# A minibinder against an arginine-rich face of a PE family protein

The most distinctive residue of this site is an arginine that projects from a target helix toward a cluster of the binder's aspartates. The target is a PE family protein from Streptomyces, and the binder is a helical miniprotein of 63 residues.

Target sequence: MDATRADQQPLQGQLRPSGTDGIDQIQADIAAALRSTIVLPRYDEVLRLIDTLKGHLGPLVEQAKEHVQDHRPGEVAWYREHAQIDNAQIQLRSGPGDGLVSAARRLQSLARSVQQMLRQIHHEQGA

Starting binder: SMARKLYKAIKKIAEKDGIDIDEDKYNPDDADDAFNAGFDILDKLSEDAQKLILMLIEEVKSQ

Co-folded model of the target and the binder:
Amino acid sequence: MDATRADQQPLQGQLRPSGTDGIDQIQADIAAALRSTIVLPRYDEVLRLIDTLKGHLGPLVEQAKEHVQDHRPGEVAWYREHAQIDNAQIQLRSGPGDGLVSAARRLQSLARSVQQMLRQIHHEQGA
Amino acid sequence: SMARKLYKAIKKIAEKDGIDIDEDKYNPDDADDAFNAGFDILDKLSEDAQKLILMLIEEVKSQ
Repeated sequence: MDATRADQQPLQGQLRPSGTDGIDQIQADIAAALRSTIVLPRYDEVLRLIDTLKGHLGPLVEQAKEHVQDHRPGEVAWYREHAQIDNAQIQLRSGPGDGLVSAARRLQSLARSVQQMLRQIHHEQGA
Repeated sequence: SMARKLYKAIKKIAEKDGIDIDEDKYNPDDADDAFNAGFDILDKLSEDAQKLILMLIEEVKSQ
């Protein structure tokens, strides 16, 4: 629940032009990707969704890199967040593999990485 | 496989902290899924459990 409107924290206010709308779109794209576990889409749609999720993931990784600096080295949260960022960067560089099934599995893994980054950034916003 | 061993270790560590991993979300023979299983629950776990899982993930990645 994102109920806080007047937090005054000098943080993700810049997300306001498309803050909740941008997050809603990312969540919709995650949902579309995860529907591939139920109904396998056409190959071109899987590839389109992969590109869409990578488009979301890149900026989220950059945001997460800025926020990880709020933790001191040696803290568990520092290691956790660095490991999650590293994993997401690997996902950004990974291809769809051979054929529809491998592409669908890549899509599903990308969707999970986007969820992980959203949760990491959303938690950091103090919500 | 290494992925399966990692997944089982993560699941066992999480269960000691009272966290049950949904087996239907992850293919234990897929390394990416084993990593995702860990990352999805890390912040729900005790710091000791988080350290163990992170060490295991780094060991697998370094091989």

That arginine is Arg105, and it shares the target's face with Arg80, Arg106, Arg112 and Arg119. The binder lays its acidic second helix across this face, while its third helix covers target Val76 and Tyr79. All structures and binding outcomes here are computed, and none has been measured.

## 1. Ile21Val

The binder takes the change Ile21Val, with no net effect on predicted binding. Neither side chain at this loop position keeps in contact with the target. The salt bridge from binder Asp30 to target Arg105 drops out at no apparent cost, and the starting design remains the incumbent.

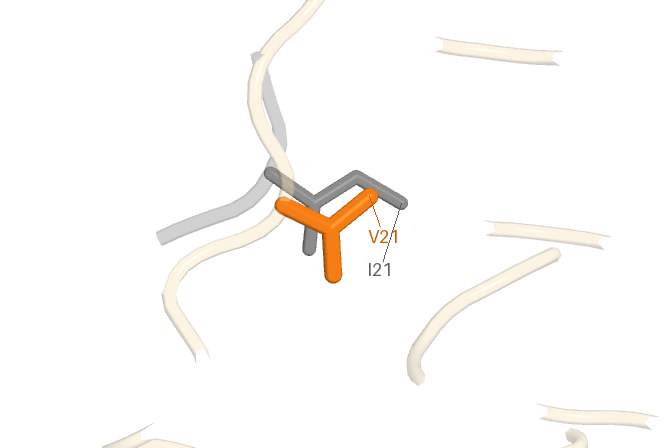
Ile21Val, with the old side chain gray and the new one orange; target residues, blue in these close-ups, are too distant to appear. The close-ups each come from a single predicted structure, whose polar contacts are dashed; the text goes by what most predictions agree on, which may be fewer bonds.

## 2. Gln50Phe

The Gln50Phe mutant is predicted to bind far more weakly than the incumbent. Gln50, on helix 3, rests against target Val76 and hydrogen-bonds to Arg80. The mutant has no reliable pose, but a phenyl ring cannot make that bond and may be too bulky here.

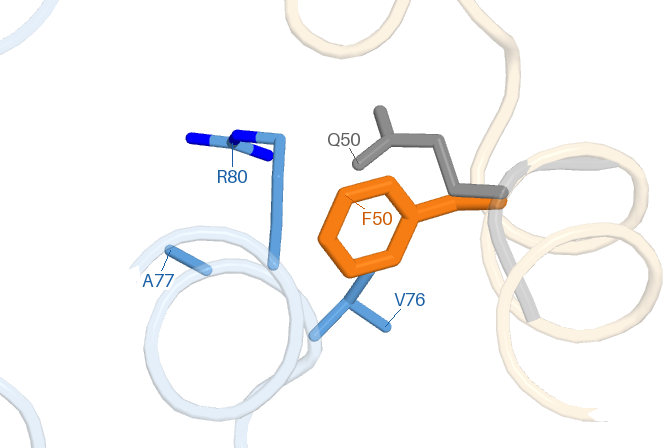
Gln50Phe laid onto the earlier design's pose, beside target Val76, Ala77 and Arg80.

## 3. Lys44Glu

With Lys44Glu, the computed affinity slips. Lys44, on helix 2, has no lasting partner on the target, and the mutant's placement is uncertain, so the contacts do not explain the loss.

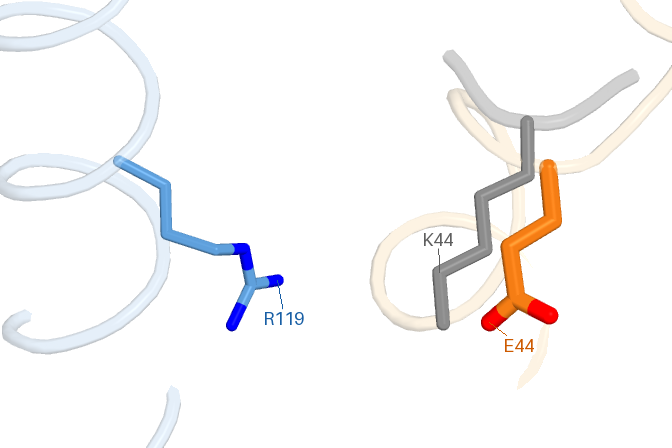
Lys44Glu, shown with target Arg119.

## 4. Asp33Leu

What Asp33Leu does to modelled binding is reduce it sharply. Asp33, on helix 2, forms a salt bridge with target Arg105. Leucine would put a greasy group in polar surroundings with no charge to offer, which may be why the mutant finds no convincing pose.

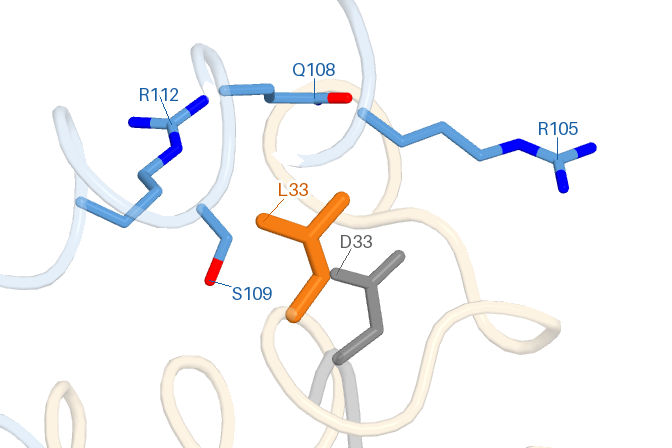
Asp33Leu among target Arg105, Gln108, Ser109 and Arg112.

## 5. Asp40Glu

The change is Asp40Glu, and what follows is impaired binding in the prediction. From helix 2, Asp40 hydrogen-bonds to target Gln116 and has a backbone hydrogen bond with Arg119. The mutant cannot be placed with confidence. Since the charge is kept, the likely trouble is glutamate's extra methylene.

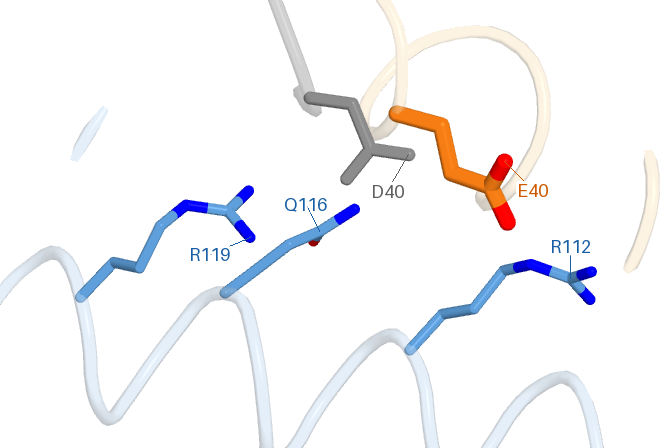
Asp40Glu with target Arg112, Gln116 and Arg119.

## 6. Lys5Arg

The Lys5Arg mutant is about level with the incumbent in predicted binding. This helix 1 position stays positive and engages the target in neither form. Binder Asp30 again loses its salt bridge to target Arg105 without evident penalty, and the change is not kept.

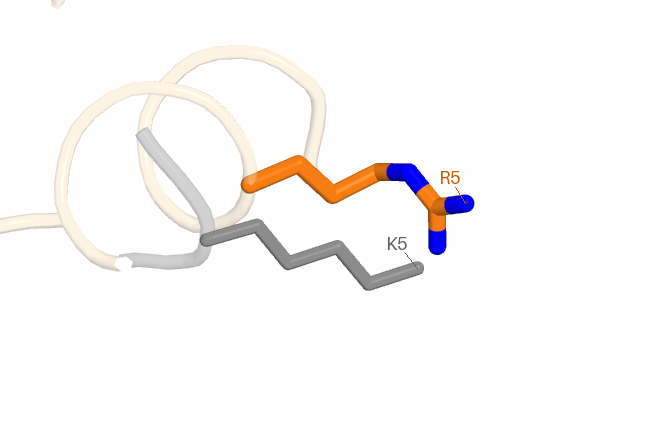
Lys5Arg, with no target residue near enough to draw.

## 7. Asp30Asn

Where Asp30Asn is made, the expected affinity falls steeply, and the pose becomes unreliable. An amide in this loop cannot keep the salt bridge to target Arg105. Yet mutants 1 and 6 lose that bridge harmlessly, so its removal is a poor explanation on its own.

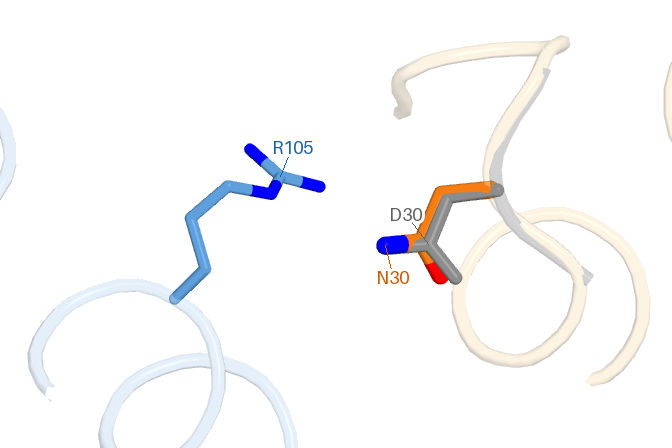
Asp30Asn laid onto the earlier design's pose, beside target Arg105.

## 8. Lys44Asp

Relative to the incumbent, Lys44Asp greatly reduces predicted binding and leaves no trustworthy pose. The lysine has no steady target contact to lose, yet both acids do worse. Perhaps added negative charge beside binder Asp40 and Asp43 destabilizes helix 2, with aspartate, the poorer helix former, costing more.

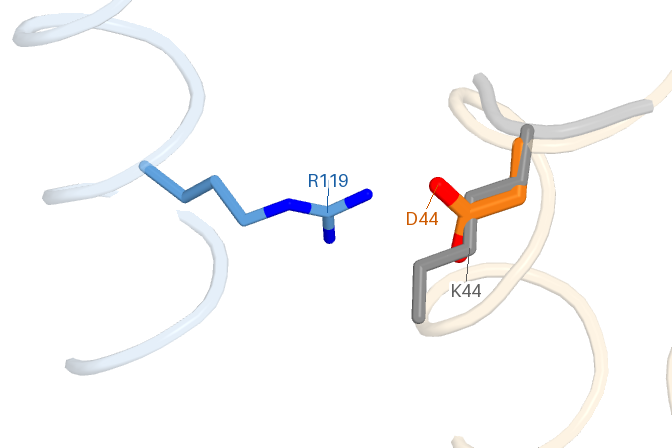
Lys44Asp superposed on the earlier design's pose, with target Arg119.

## 9. Phe35Trp

Changing the binder by Phe35Trp brings a severe impairment in computed binding. Phe35, on helix 2, only grazes target Asn87. The larger indole might crowd the interface or the binder's own packing, but without a dependable mutant pose we cannot tell.

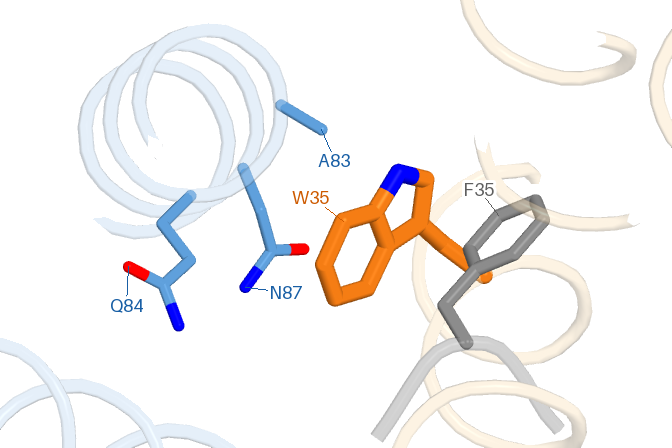
Phe35Trp near target Ala83, Gln84 and Asn87.

## 10. Glu47Ala

The Glu47Ala mutant is modelled as a much weaker binder than the incumbent. Glu47, on helix 3, lies against target Val76, presumably through its methylenes. Alanine gives up both that reach and the charge, and the binder no longer docks convincingly.

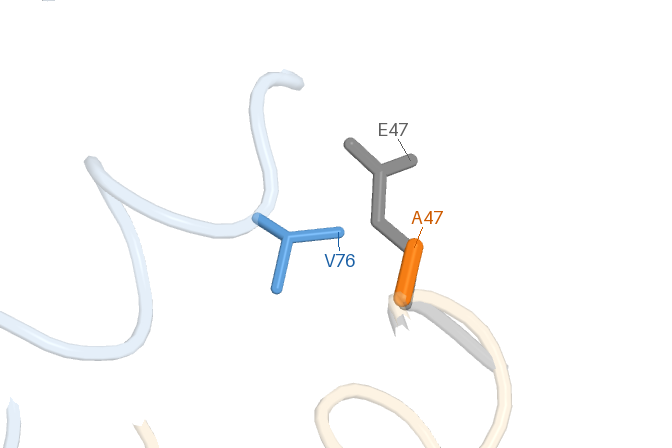
Glu47Ala laid onto the earlier design's pose, next to target Val76.

## 11. Glu47Gln

With Glu47Gln, predicted affinity drops a long way, and the pose is in doubt. Glutamine should be able to cover target Val76 much as glutamate does. That suggests the charge matters, although Glu47 shows no salt bridge to the target.

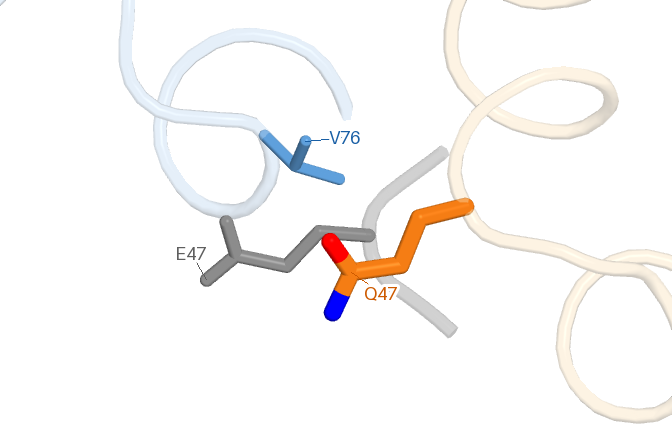
Glu47Gln beside target Val76.

## 12. Asp40Leu

What Asp40Leu does to expected binding is cut it heavily. Leucine's side chain cannot replace the hydrogen bond to target Gln116, and no firm pose emerges. Taken with the milder loss from glutamate, this suggests that the position needs both an acid and a short reach.

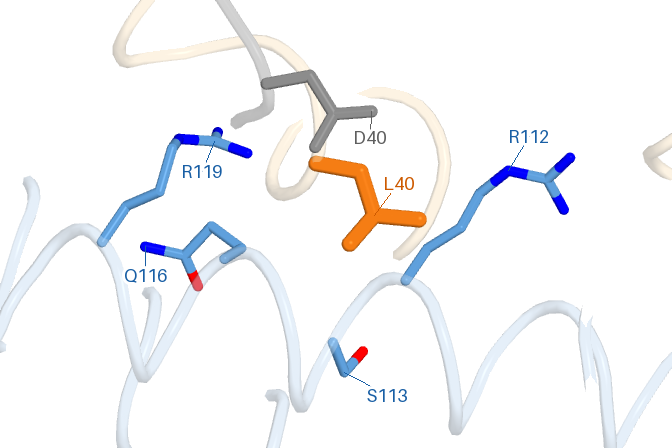
Asp40Leu among target Arg112, Ser113, Gln116 and Arg119.

## 13. Glu23Pro

The binder takes Glu23Pro, and predicted binding is enhanced. Neither residue at this loop position holds on to the target, but nearby binder Lys25 now packs against target Arg112. Proline restricts the backbone and may settle the loop in a useful shape. This mutant becomes the incumbent.

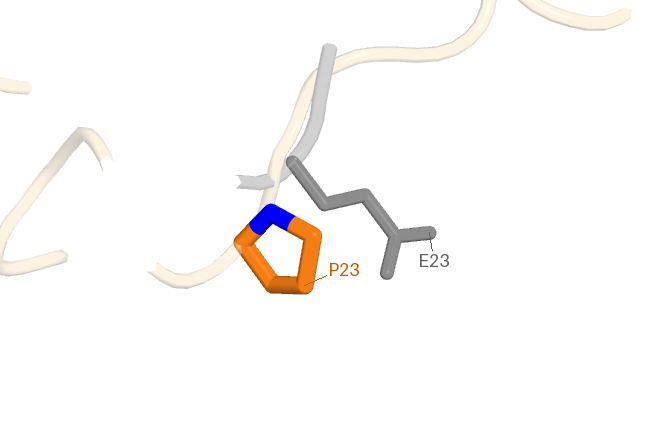
Glu23Pro, with no target residue close enough to show.

## 14. Leu42Phe

The Leu42Phe mutant is predicted to be far weaker than the incumbent. Leu42, on helix 2, leans on target Arg80. Aromatic rings can stack on arginine, but the mutant has no credible pose, so the space may suit only the smaller, branched leucine.

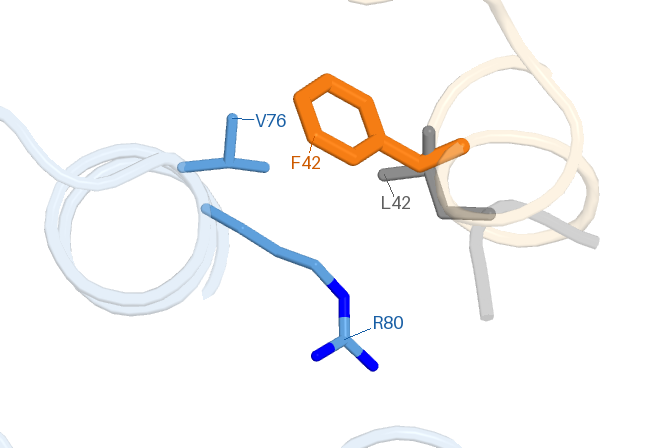
Leu42Phe with target Val76 and Arg80.

## 15. Glu47Leu

Where Glu47Leu is made, computed affinity plunges and the binder's placement is uncertain. If covering target Val76 were all that Glu47 does, leucine would be a reasonable substitute. Alanine, glutamine and leucine all remove the carboxylate, which strengthens the case for charge.

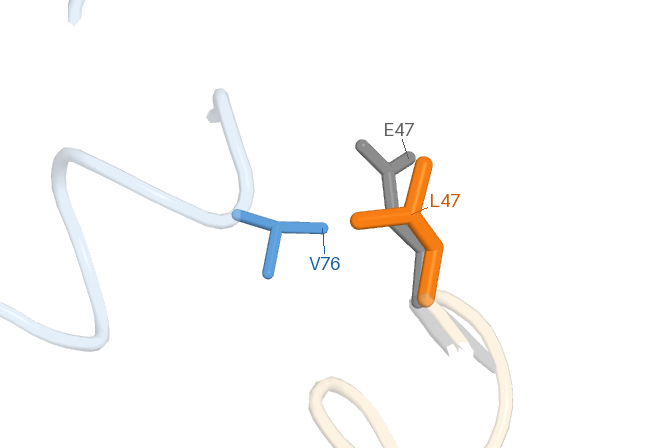
Glu47Leu superposed on the earlier design's pose, beside target Val76.

## 16. Asp30Tyr

Relative to the incumbent, Asp30Tyr greatly improves predicted binding. In the Pro23 background, Asp30 only brushes target Arg105, whereas tyrosine packs against it. At the other end of the binder, Lys61 gains a hydrogen bond to target Asn87.

A broad aromatic face suits arginine's flat guanidinium and aliphatic stem, possibly through a cation-π interaction. That would help explain why tyrosine can do without the charge while the small asparagine cannot, though the two are tried in different backgrounds. The incumbent now carries Pro23 and Tyr30.

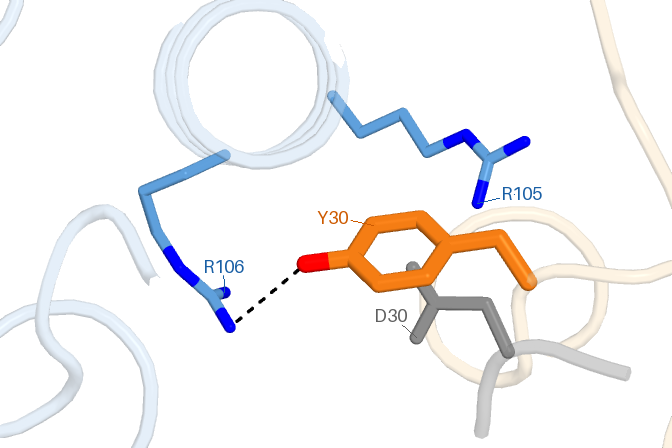
Asp30Tyr with target Arg105 and Arg106.

## 17. Ile21Val

The incumbent is changed by Ile21Val, and what follows is stronger modelled binding. Neither residue makes a steady contact with the target, so the interface offers no explanation. The same change is neutral in the starting design, which hints that the smaller side chain suits the loop once Pro23, Tyr30 or both are present. Val21 is carried forward.

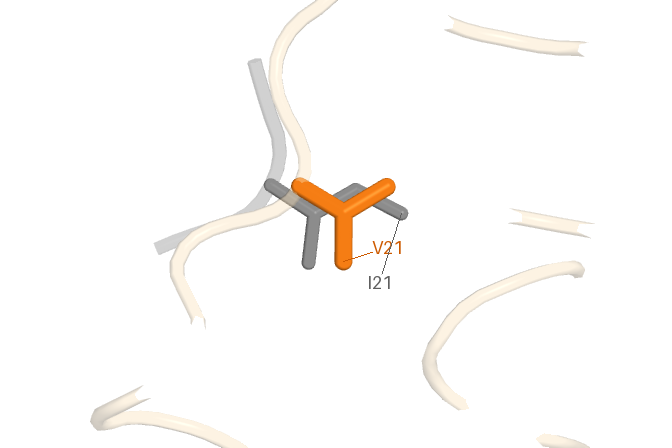
Ile21Val, with the target too far away to be drawn.

## 18. Asn27Asp

The Asn27Asp mutant is essentially no different from the incumbent in predicted binding. Loop residue Asn27 makes glancing contact with target Arg105, while aspartate packs against it and forms a salt bridge. The cost of stripping water from the charges may cancel their attraction. The change is not kept.

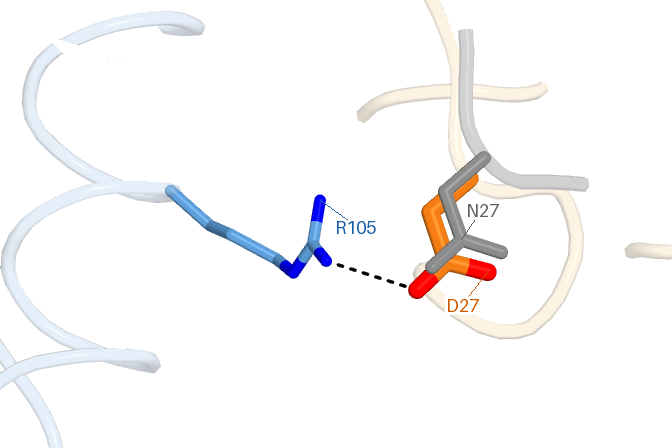
Asn27Asp beside target Arg105.

## What this target wants

The best design overall is Ile21Val/Glu23Pro/Asp30Tyr, which is predicted to bind far better than the start and has a confidently modelled interface.

Final binder: SMARKLYKAIKKIAEKDGIDVDPDKYNPDYADDAFNAGFDILDKLSEDAQKLILMLIEEVKSQ

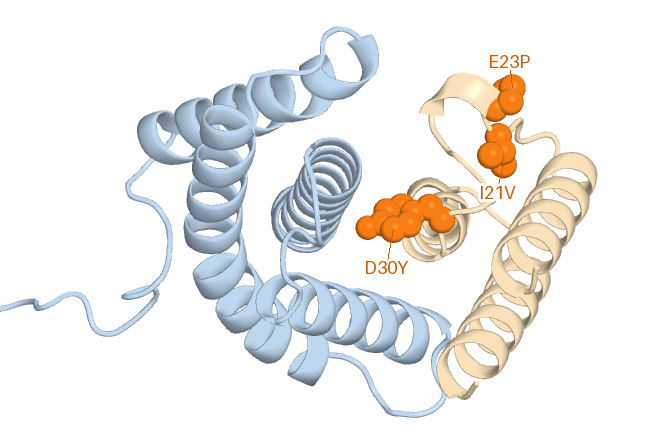
The final complex, with the target pale blue, the binder pale orange and the side chains of Ile21Val/Glu23Pro/Asp30Tyr as orange spheres.

The predictions favor short acids along binder helix 2, facing the target's arginines: Asp32 pairs with Arg106, Asp40 with Arg112 and Asp43 with Arg119. Binder Asn36 hydrogen-bonds to target Ser109 and Gln116, and binder Phe39 lies over target Ala83, Gln84 and Asn87. Of these binder positions only 40 is varied, so the case for the others rests on the modelled structure. The same holds on helix 3 for Lys51 against target Val76, Leu54 against Tyr79 and Arg80, and Lys61 paired with Asp86.

Around target Val76 and Arg80, the predictions favor leucine at binder position 42, glutamate at 47 and a hydrogen-bonding glutamine at 50. They disfavor added aromatic bulk at 35, 42 and 50, neutral side chains at 47, acids at 44, a longer acid at 40, and leucine at 33 or 40, although Asp33 no longer shows its salt bridge in the final complex.

The predicted gains all come from the loop before helix 2. There the preference is for tyrosine, and against asparagine, at position 30 facing target Arg105, together with proline at 23 and, in that setting, valine at 21. Once the tyrosine is in place, a new salt bridge to the same arginine adds no predicted benefit.